The target, a response regulator transcription factor from Streptomyces: MSHREIEVVRLLAEGRSNRAIAEALYLSEATVKTHLVRVHRKLRVDNRAAAVSAAVRRGLLELT

The starting binder, an antibody Fv with a heavy and a light chain: VH: EVQLVQSGAEVKKPGASVKVSCKASGYTFTGYAMHWVRQAPGQGLEWIGGIFPFANVAYYRRKFQGRVTMTADTSTSTVYMELSSLRSEDTAVYYCARYQRDSVRGLNYLDYWGQGTLVTVSS VL: DVQVTQSPSSLSASVGDRVTITCRSSQSVLGSDGKNRLSWYLHKPGKAPQLLIYDASTRASGVPDRFSGSGSGTDFTLTISSLQPEDFATYYCLQLYKNSLTFGQGTKVEIK

Modelled complex:
């Protein structure tokens, strides 16, 4: 996963909406959605909760 | 008003399991992790683990790995901690605490705590 | 794992005294963002712990200004400038860095 995709998933794991992620990263909501589509494909998941769970299991996110 | 309300005191025999609940209100439940901390008589506070309710992802201190399971029920805004194979040294007050994690602002702390649940393990 | 040591383990003090408690972490808790992953808690028997200080020096909402925190990296201090009757309790520091949470062993502040 790209550095930007990891940042999106990290903010997703903190319970942030697409709008809040977009604001935090200085991106459009459309760009955040594009990153999430790529994350879902790369992690072979079909929802936001599964994306976070997969990222944690693969060691892509620190929990603290 | 953020509130964390825990289930009542439990008395268990060695080898049994206990499941403690923590019901949250007054905030967006899925936006924060919930952690569990205990205090045995005469001892300090000890971190057990935490759970992210949104993804139902839990992490445990190594000492408890294999004996503890944390789950979340988003429909009732409740987190559960189950500790199995109880020993007398597991006698403690168990607390849930809300974990404020904000990677943009660099915030990491336990801001609201439940009232505590006494678990007594005796033969 | 990160070890956290508090000093002293206990102390006796009078109302109005200045109280200082130290916390030492075996590894730096200073993140690349310049924030220290260290917080301070107050705990009385029969009550839930209460957050006092986070990010080493920031008071939590509703915490009186007689409580202050300082330090960075590995060495941290909680100061109570003028001890009040409600401040007799056990105090804990907590590190929350590198995928672990570690409490200090606690400092019991008793009435003299």
């Amino acid at each position: 996963m790209s550095h930007r995709e990891i940042e999106v998933v990290r903010l997703l794991a903190e319970g942030r909406s697409n709008r809040a992620i977009a604001e935090a990263l200085y991106l459009s909501e459309a760009t955040v959605k594009t990153h999430l589509v790529r994350v879902h494909r790369k992690l072979r998941v079909d929802n936001r909760a599964a994306a976070v769970s997969a990222a944690v299991r693969r060691g892509l996110l620190e929990l603290t | 008003e953020v509130q964390l309300v825990q289930s009542g005191a439990e008395v268990k025999k060695p080898g049994a399991s206990v499941k403690v609940s923590c019901k949250a209100s007054g905030y967006t439940f899925t936006g924060y992790a919930m952690h569990w901390v205990r205090q045995a008589p005469g001892q300090g506070l000890e971190w057990i683990g935490g759970i992210f309710p949104f993804a139902n992802v839990a992490y445990y201190r190594r000492k408890f790995q294999g004996r503890v399971t944390m789950t979340a029920d988003t429909s009732t805004s409740t987190v559960y901690m189950e500790l199995s194979s109880l020993r007398s040294e597991d006698t403690a007050v168990y607390y849930c605490a809300r974990y404020q994690r904000d990677s943009v602002r660099g915030l990491n702390y336990l801001d609201y705590w439940g009232q505590g649940t006494l678990v007594t393990v005796s033969s | 794992d990160v070890q956290v040591t508090q000093s002293p383990s206990s102390l006796s003090a009078s109302v109005g005294d200045r109280v200082t408690i130290t916390c030492r972490s075996s590894q730096s808790v200073l993140g690349s963002d310049g924030k220290n992953r260290l917080s301070w808690y107050l705990h009385k028997p029969g009550k839930a712990p209460q957050l006092l200080i986070y990010d080493a020096s920031t008071r939590a909402s509703g915490v009186p200004d007689r409580f202050s925190g300082s330090g960075s990296g590995t060495d941290f201090t909680l100061t109570i400038s003028s001890l009040q009757p409600e401040d007799f309790a056990t105090y804990y520091c907590l590190q929350l860095y590198k995928n672990s949470l570690t409490f200090g062993q606690g400092t019991k502040v008793e009435i003299k």

The site on the target has three parts. A charged stretch runs from helical Arg10 and Glu14 into a loop at Gly15 and Arg16. A helical face from Arg48 to Arg57 offers the nonpolar Ala49, Val52 and Val56. The sequence then ends in a tail of Glu62, Leu63 and Thr64.

All structures and binding effects described here are computed, not measured in a laboratory. Numbering is sequential along each chain. Each step is compared with the baseline, the best design so far.

## Step 1: Heavy 102

Heavy Asp102, in CDR-H3, forms a salt bridge with target Arg16 but lies near the like-charged target Glu14. What happens on changing aspartate 102 to tyrosine?

Result: The design is predicted to bind much more weakly, and the baseline stays. No reliable bound structure emerges, although losing the salt bridge is a plausible cause.

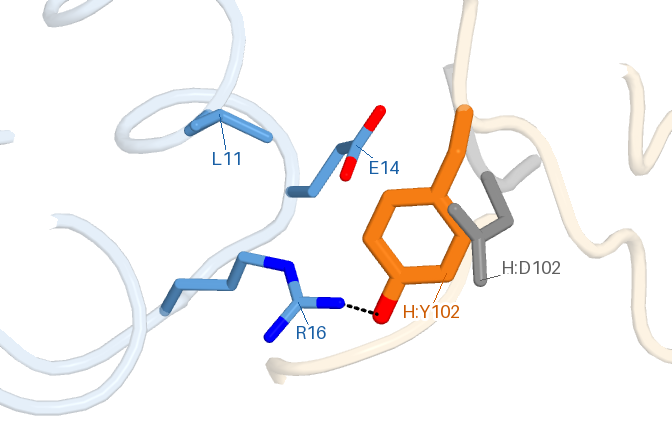
Heavy aspartate 102 (gray) to tyrosine (orange), with target Leu11, Glu14 and Arg16 in blue. These views use one predicted model apiece and draw its polar contacts as dashes; the text goes by what most predictions agree on, which may be fewer bonds.

## Step 2: Heavy 31 and light 96

Heavy Gly31 grazes target Glu14 and Gly15, while light Leu96 has no steady target contact. What about heavy glycine 31 to serine with light leucine 96 to isoleucine?

Result: The pair is predicted to strengthen binding and joins the baseline. Light Ile96 rests against target Thr64, heavy Ser31 stays peripheral, and heavy Arg101 gains a salt bridge with target Glu14. Isoleucine's branching may suit the tail, but neither change is tested alone.

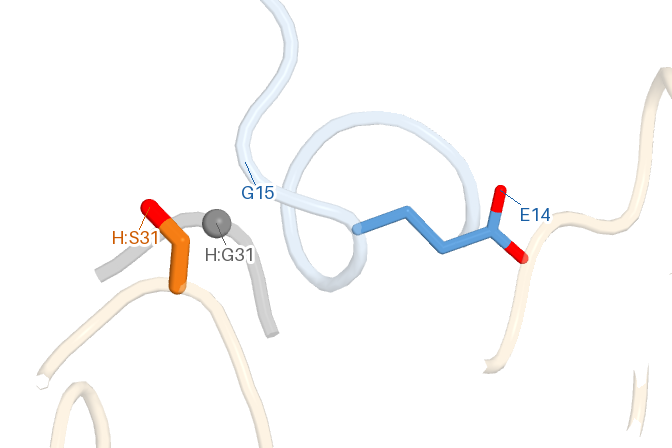
Heavy glycine 31 to serine, beside target Glu14 and Gly15.

## Step 3: Heavy 52 and light 97

Heavy Phe52, in CDR-H2, lies against target Ala13, Val52 and Leu63, and light Tyr97 makes no lasting target contact. How do heavy phenylalanine 52 to isoleucine and light tyrosine 97 to glycine fare?

Result: This design is predicted to bind more tightly and becomes the baseline. Heavy Ile52 keeps only target Leu63, but heavy Phe54 now reaches target Leu12 and Ala13. The backbone of light Gly97 hydrogen-bonds to target Thr64. Removing the rings may let the loops settle closer.

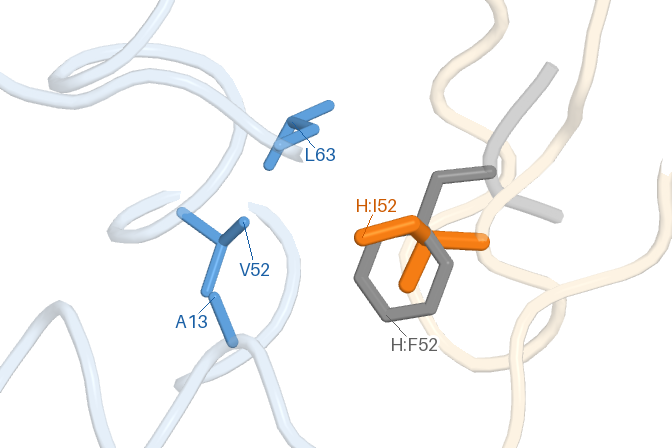
Heavy phenylalanine 52 to isoleucine, with target Ala13, Val52 and Leu63.

## Step 4: Heavy 31 and light 98

Heavy Ser31 brushes target Glu14 and Gly15, and light Lys98 leans on target Glu62. What follows from heavy serine 31 to tyrosine and light lysine 98 to tyrosine?

Result: The changes are predicted to be deleterious and are dropped. Heavy Tyr31 meets target Gly15 and light Tyr98 stays on target Glu62, while heavy Phe54 leaves target Arg48. Losing a positive charge beside the glutamate may contribute.

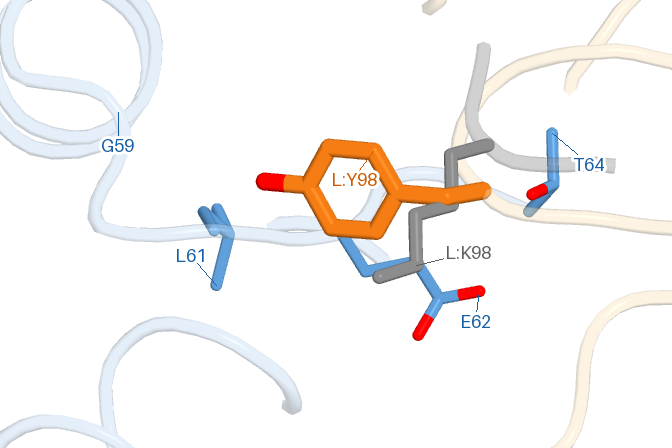
Light lysine 98 to tyrosine, near target Glu62 and Thr64.

## Step 5: Heavy 59 and 99

Heavy Tyr59 touches target Leu63 and Thr64, and heavy Tyr99 also touches that threonine. What if we change tyrosine 59 to leucine and tyrosine 99 to histidine?

Result: Together they are predicted to be beneficial, and both carry forward. Heavy Leu59 spans target Val56 and Leu63, heavy His99 keeps target Thr64, and heavy Arg101 gains a hydrogen bond to the backbone of target Ala13. Leucine plausibly suits the nonpolar surface between helix and tail, though the credit cannot be divided.

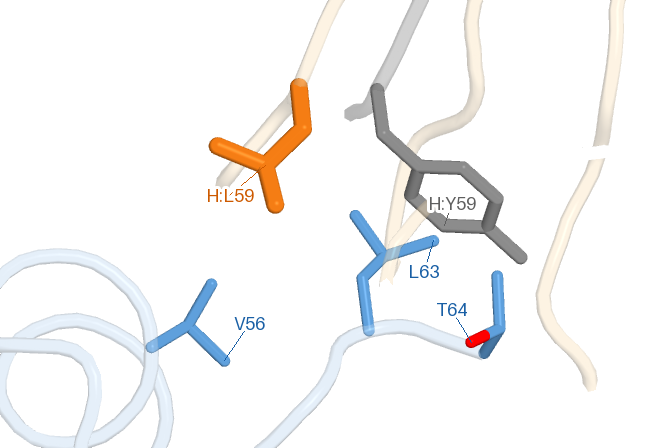
Heavy tyrosine 59 to leucine, with target Val56, Leu63 and Thr64.

## Step 6: Heavy 31 and 55

Heavy Ser31 skims target Glu14 and Gly15, while heavy Ala55 nestles against target Ala49, Val52 and Ser53. What do serine 31 to lysine and alanine 55 to lysine do?

Result: They are predicted to weaken binding greatly, so neither is kept. The complex cannot be modelled with confidence. A long, charged side chain probably fits poorly where alanine meets the helix, but heavy Lys31 may also be responsible.

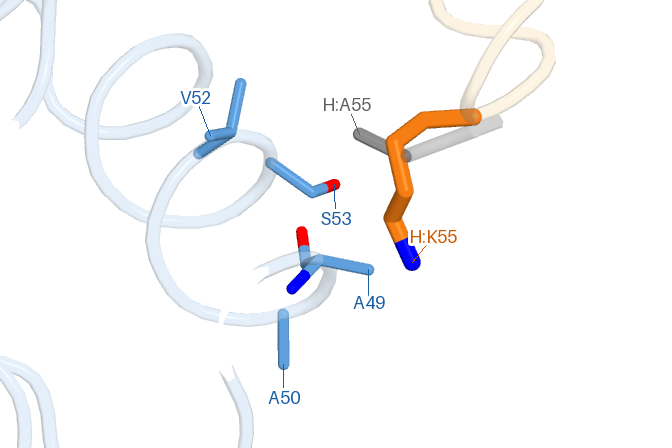
Heavy alanine 55 to lysine, by target Ala49, Val52 and Ser53.

## Step 7: Heavy 31 and 104

Heavy Val104 rests on target Arg16, and heavy Ser31 lightly touches target Glu14 and Gly15. How about serine 31 to lysine with valine 104 to tyrosine?

Result: Much weaker binding is predicted, and the baseline stands. Heavy Tyr104 only grazes target Arg16 and Ala24, and heavy Lys31 stays at the edge. Looser packing may matter, although the lysine, shared with step 6, is also suspect.

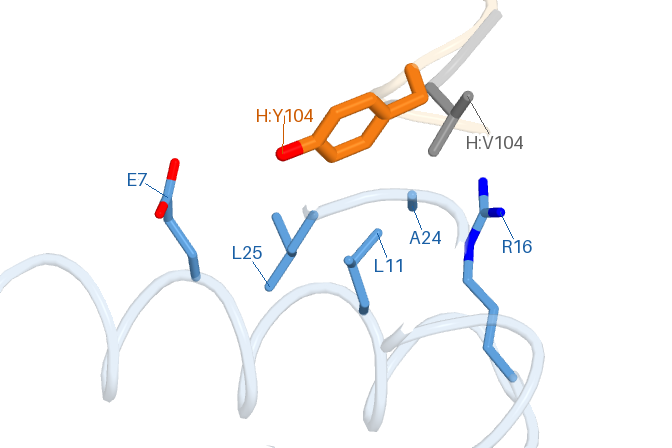
Heavy valine 104 to tyrosine, near target Arg16 and Ala24.

## Step 8: Heavy 101

Heavy Arg101 hydrogen-bonds to the backbone of target Ala13 and Leu63 and lies against target Thr64. What comes of arginine 101 to tyrosine?

Result: The change is predicted to be strongly deleterious and is discarded. There is no dependable model of this complex. A rigid ring with a hydroxyl presumably cannot link separate stretches of backbone as arginine's long, donor-rich side chain does.

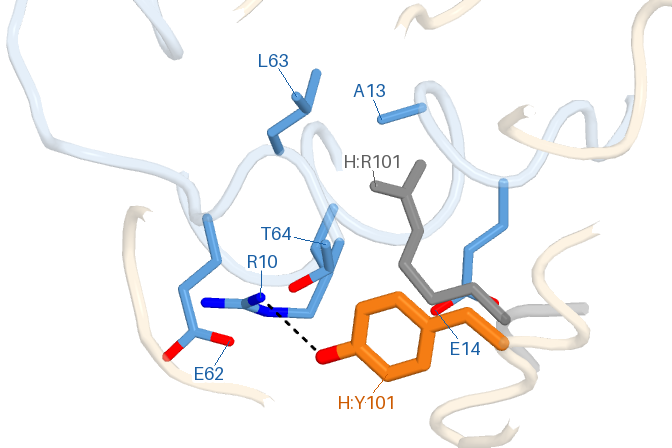
Heavy arginine 101 to tyrosine, among target Ala13, Leu63 and Thr64.

## Step 9: Heavy 110

Heavy Leu110, late in CDR-H3, has no steady contact with the target. What is the effect of leucine 110 to isoleucine?

Result: The design is predicted to bind more tightly and is the new baseline. Heavy Ile110 also stays off the target, while heavy Phe54 trades target Ala13 for Arg48. These contacts do not explain the gain, which might come from loop shape.

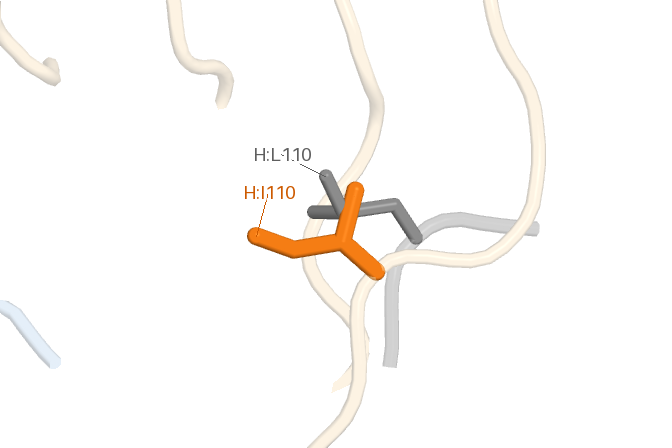
Heavy leucine 110 to isoleucine, with no target residue close enough to show.

## Step 10: Heavy 103 and light 99

Heavy Ser103 hydrogen-bonds to target Glu14. Light Asn99 touches target Glu62 and hydrogen-bonds to target Leu63 and Thr64. What happens with heavy serine 103 to arginine and light asparagine 99 to alanine?

Result: The pair is predicted to weaken binding and is set aside. Heavy Arg103 forms a salt bridge with target Glu14 but approaches the positive target Arg10. Light Ala99 loses the tail hydrogen bonds, and heavy Arg101 loses those to target Ala13 and Leu63. These costs seem to outweigh the new bridge.

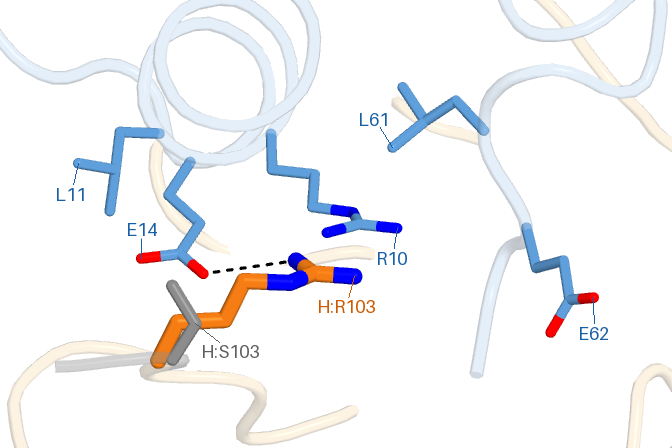
Heavy serine 103 to arginine, beside target Arg10 and Glu14.

## Step 11: Heavy 50 and light 97

Heavy Gly50 just reaches target Leu63, and the backbone of light Gly97 hydrogen-bonds to target Thr64. What about heavy glycine 50 to asparagine with light glycine 97 to proline?

Result: This variant is predicted to bind far more weakly and is dropped. Heavy Asn50 bonds to the backbone of target Leu63, and light Pro97 keeps its bond. However, heavy Ala55 leaves target Ser53 and heavy Leu59 leaves target Val56, suggesting that added bulk or stiffness shifts CDR-H2 on the helix.

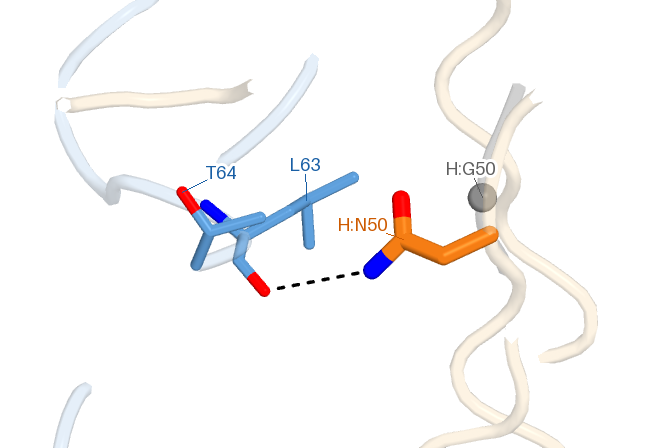
Heavy glycine 50 to asparagine, with target Leu63 and Thr64.

## Step 12: Heavy 52

Heavy Ile52 sits against target Val52 and Leu63. How does isoleucine 52 to tyrosine fare?

Result: It is predicted to weaken binding sharply, so isoleucine stays. Heavy Tyr52 touches target Leu63 and bonds to its backbone, but gives up target Val52. Heavy Ala55 and Leu59 lose the same helix contacts as in step 11. The larger, more polar side chain likely disturbs its neighbors' packing.

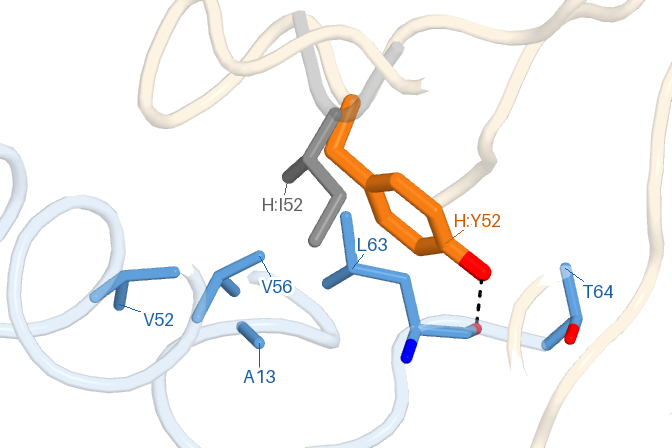
Heavy isoleucine 52 to tyrosine, among target Val52, Val56 and Leu63.

## Step 13: Heavy 101 and light 97

Heavy Arg101 links target Ala13 and Leu63, and both it and light Gly97 contact target Thr64. What follows from heavy arginine 101 to asparagine and light glycine 97 to serine?

Result: The combination is predicted to be deleterious, leaving the baseline unchanged. Both new residues only brush the target, without the earlier hydrogen bonds. Asparagine is probably too short, and serine may favor a different backbone shape from glycine.

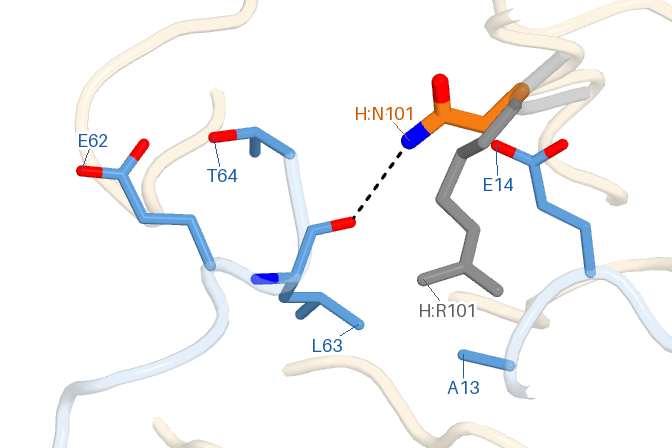
Heavy arginine 101 to asparagine, near target Ala13, Glu14, Leu63 and Thr64.

## Step 14: Heavy 102 and 104

Heavy Asp102 pairs its charge with target Arg16, and heavy Val104 lies against the same arginine. What do aspartate 102 to isoleucine and valine 104 to isoleucine do?

Result: Weaker binding is predicted, and neither is kept. Heavy Ile102 merely skims target Glu14 and Arg16, while heavy Ile104 moves to target Ala24. As in step 1, the missing salt bridge is a likely factor.

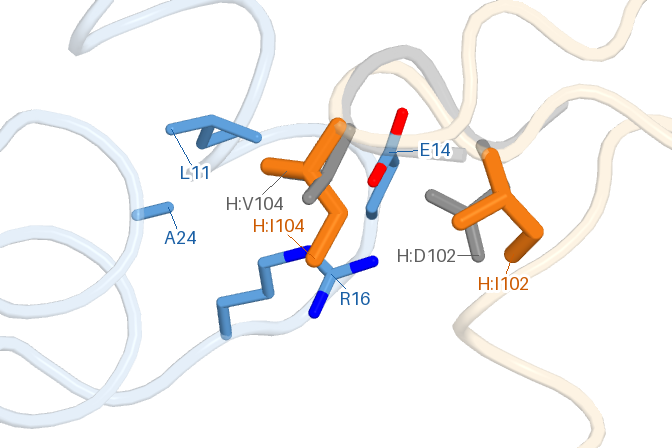
Heavy aspartate 102 and valine 104, each to isoleucine, with target Glu14, Arg16 and Ala24.

## Step 15: Heavy 101

Heavy Arg101 bonds to the backbone of target Ala13 and Leu63 and touches target Thr64. What if we change arginine 101 to glycine?

Result: The design is predicted to bind much more weakly, so arginine remains. The arginine's hydrogen bonds vanish, and heavy Asn108, light Ile96 and light Gly97 all lose their hold on target Thr64. Arginine appears to position the tail for other residues as well.

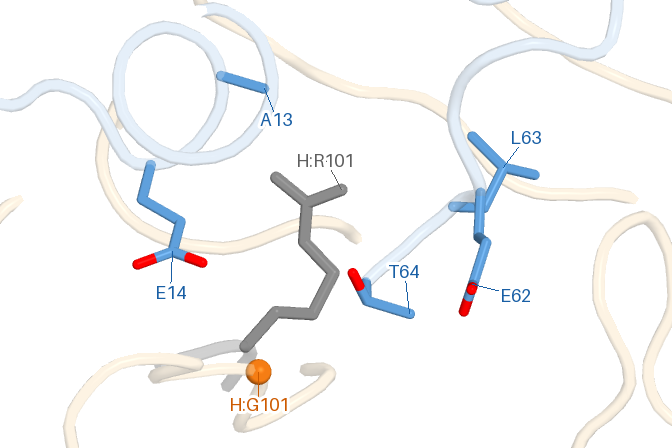
Heavy arginine 101 to glycine, with target Ala13, Leu63 and Thr64.

## Step 16: Light 96 and 99

Light Ile96 rests on target Thr64, and light Asn99 engages target Glu62, Leu63 and Thr64. How do isoleucine 96 to phenylalanine and asparagine 99 to histidine fare?

Result: They are predicted to be strongly deleterious and are discarded. Light Phe96 still touches target Thr64, but light His99 shifts to target Gly59 and loses the tail hydrogen bonds. Heavy Arg101 also loses its bonds to target Ala13 and Leu63. The rings may crowd the tail.

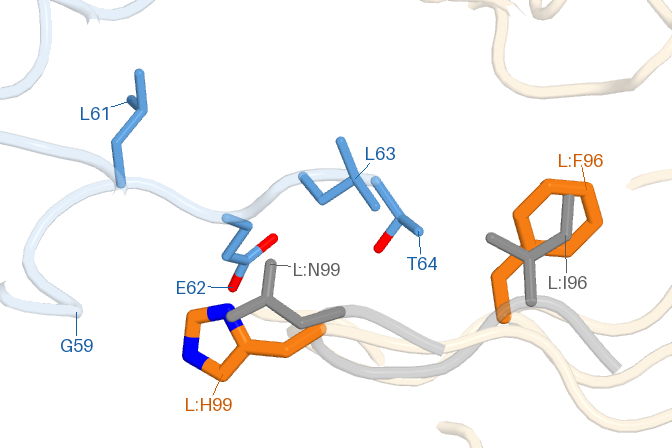
Light isoleucine 96 to phenylalanine and asparagine 99 to histidine, with target Gly59, Glu62, Leu63 and Thr64.

## What this target wants

The best design is the baseline from step 9, predicted to bind far more tightly than the start. It carries heavy Ser31, Ile52, Leu59, His99 and Ile110, plus light Ile96 and Gly97.

Its sequence: VH: EVQLVQSGAEVKKPGASVKVSCKASGYTFTSYAMHWVRQAPGQGLEWIGGIIPFANVALYRRKFQGRVTMTADTSTSTVYMELSSLRSEDTAVYYCARHQRDSVRGLNYIDYWGQGTLVTVSS VL: DVQVTQSPSSLSASVGDRVTITCRSSQSVLGSDGKNRLSWYLHKPGKAPQLLIYDASTRASGVPDRFSGSGSGTDFTLTISSLQPEDFATYYCLQIGKNSLTFGQGTKVEIK

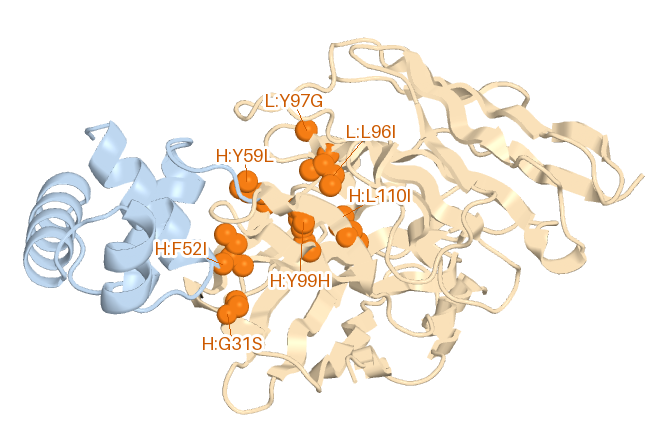
The final complex, with the target pale blue, the binder pale orange and side chains that differ from the start as orange spheres.

Against the target's helical face and Leu63, the predictions favor a nonpolar CDR-H2: aliphatic heavy Ile52 and Leu59 and a small heavy Ala55. Heavy Phe54 and Val57 complete this surface, though neither is varied.

At the charged stretch, they favor an acidic heavy Asp102 and a compact heavy Val104 for target Arg16, with the small, polar heavy Ser103 for target Glu14. Heavy Arg101 has the clearest support: it ties target Ala13 to the tail, and every design replacing it is predicted to bind more weakly. The modelled tail is also held by heavy His99 and Asn108 and by CDR-L3, with branched light Ile96, flexible light Gly97, positive light Lys98 and hydrogen-bonding light Asn99.

The predictions disfavor added bulk around the tail, loss of the salt bridge to target Arg16, and new hydrogen bonds that cost packing on the helix. Large side chains at heavy 31 and 55 also look unfavorable, though that evidence, like that for CDR-L3, comes only from paired changes.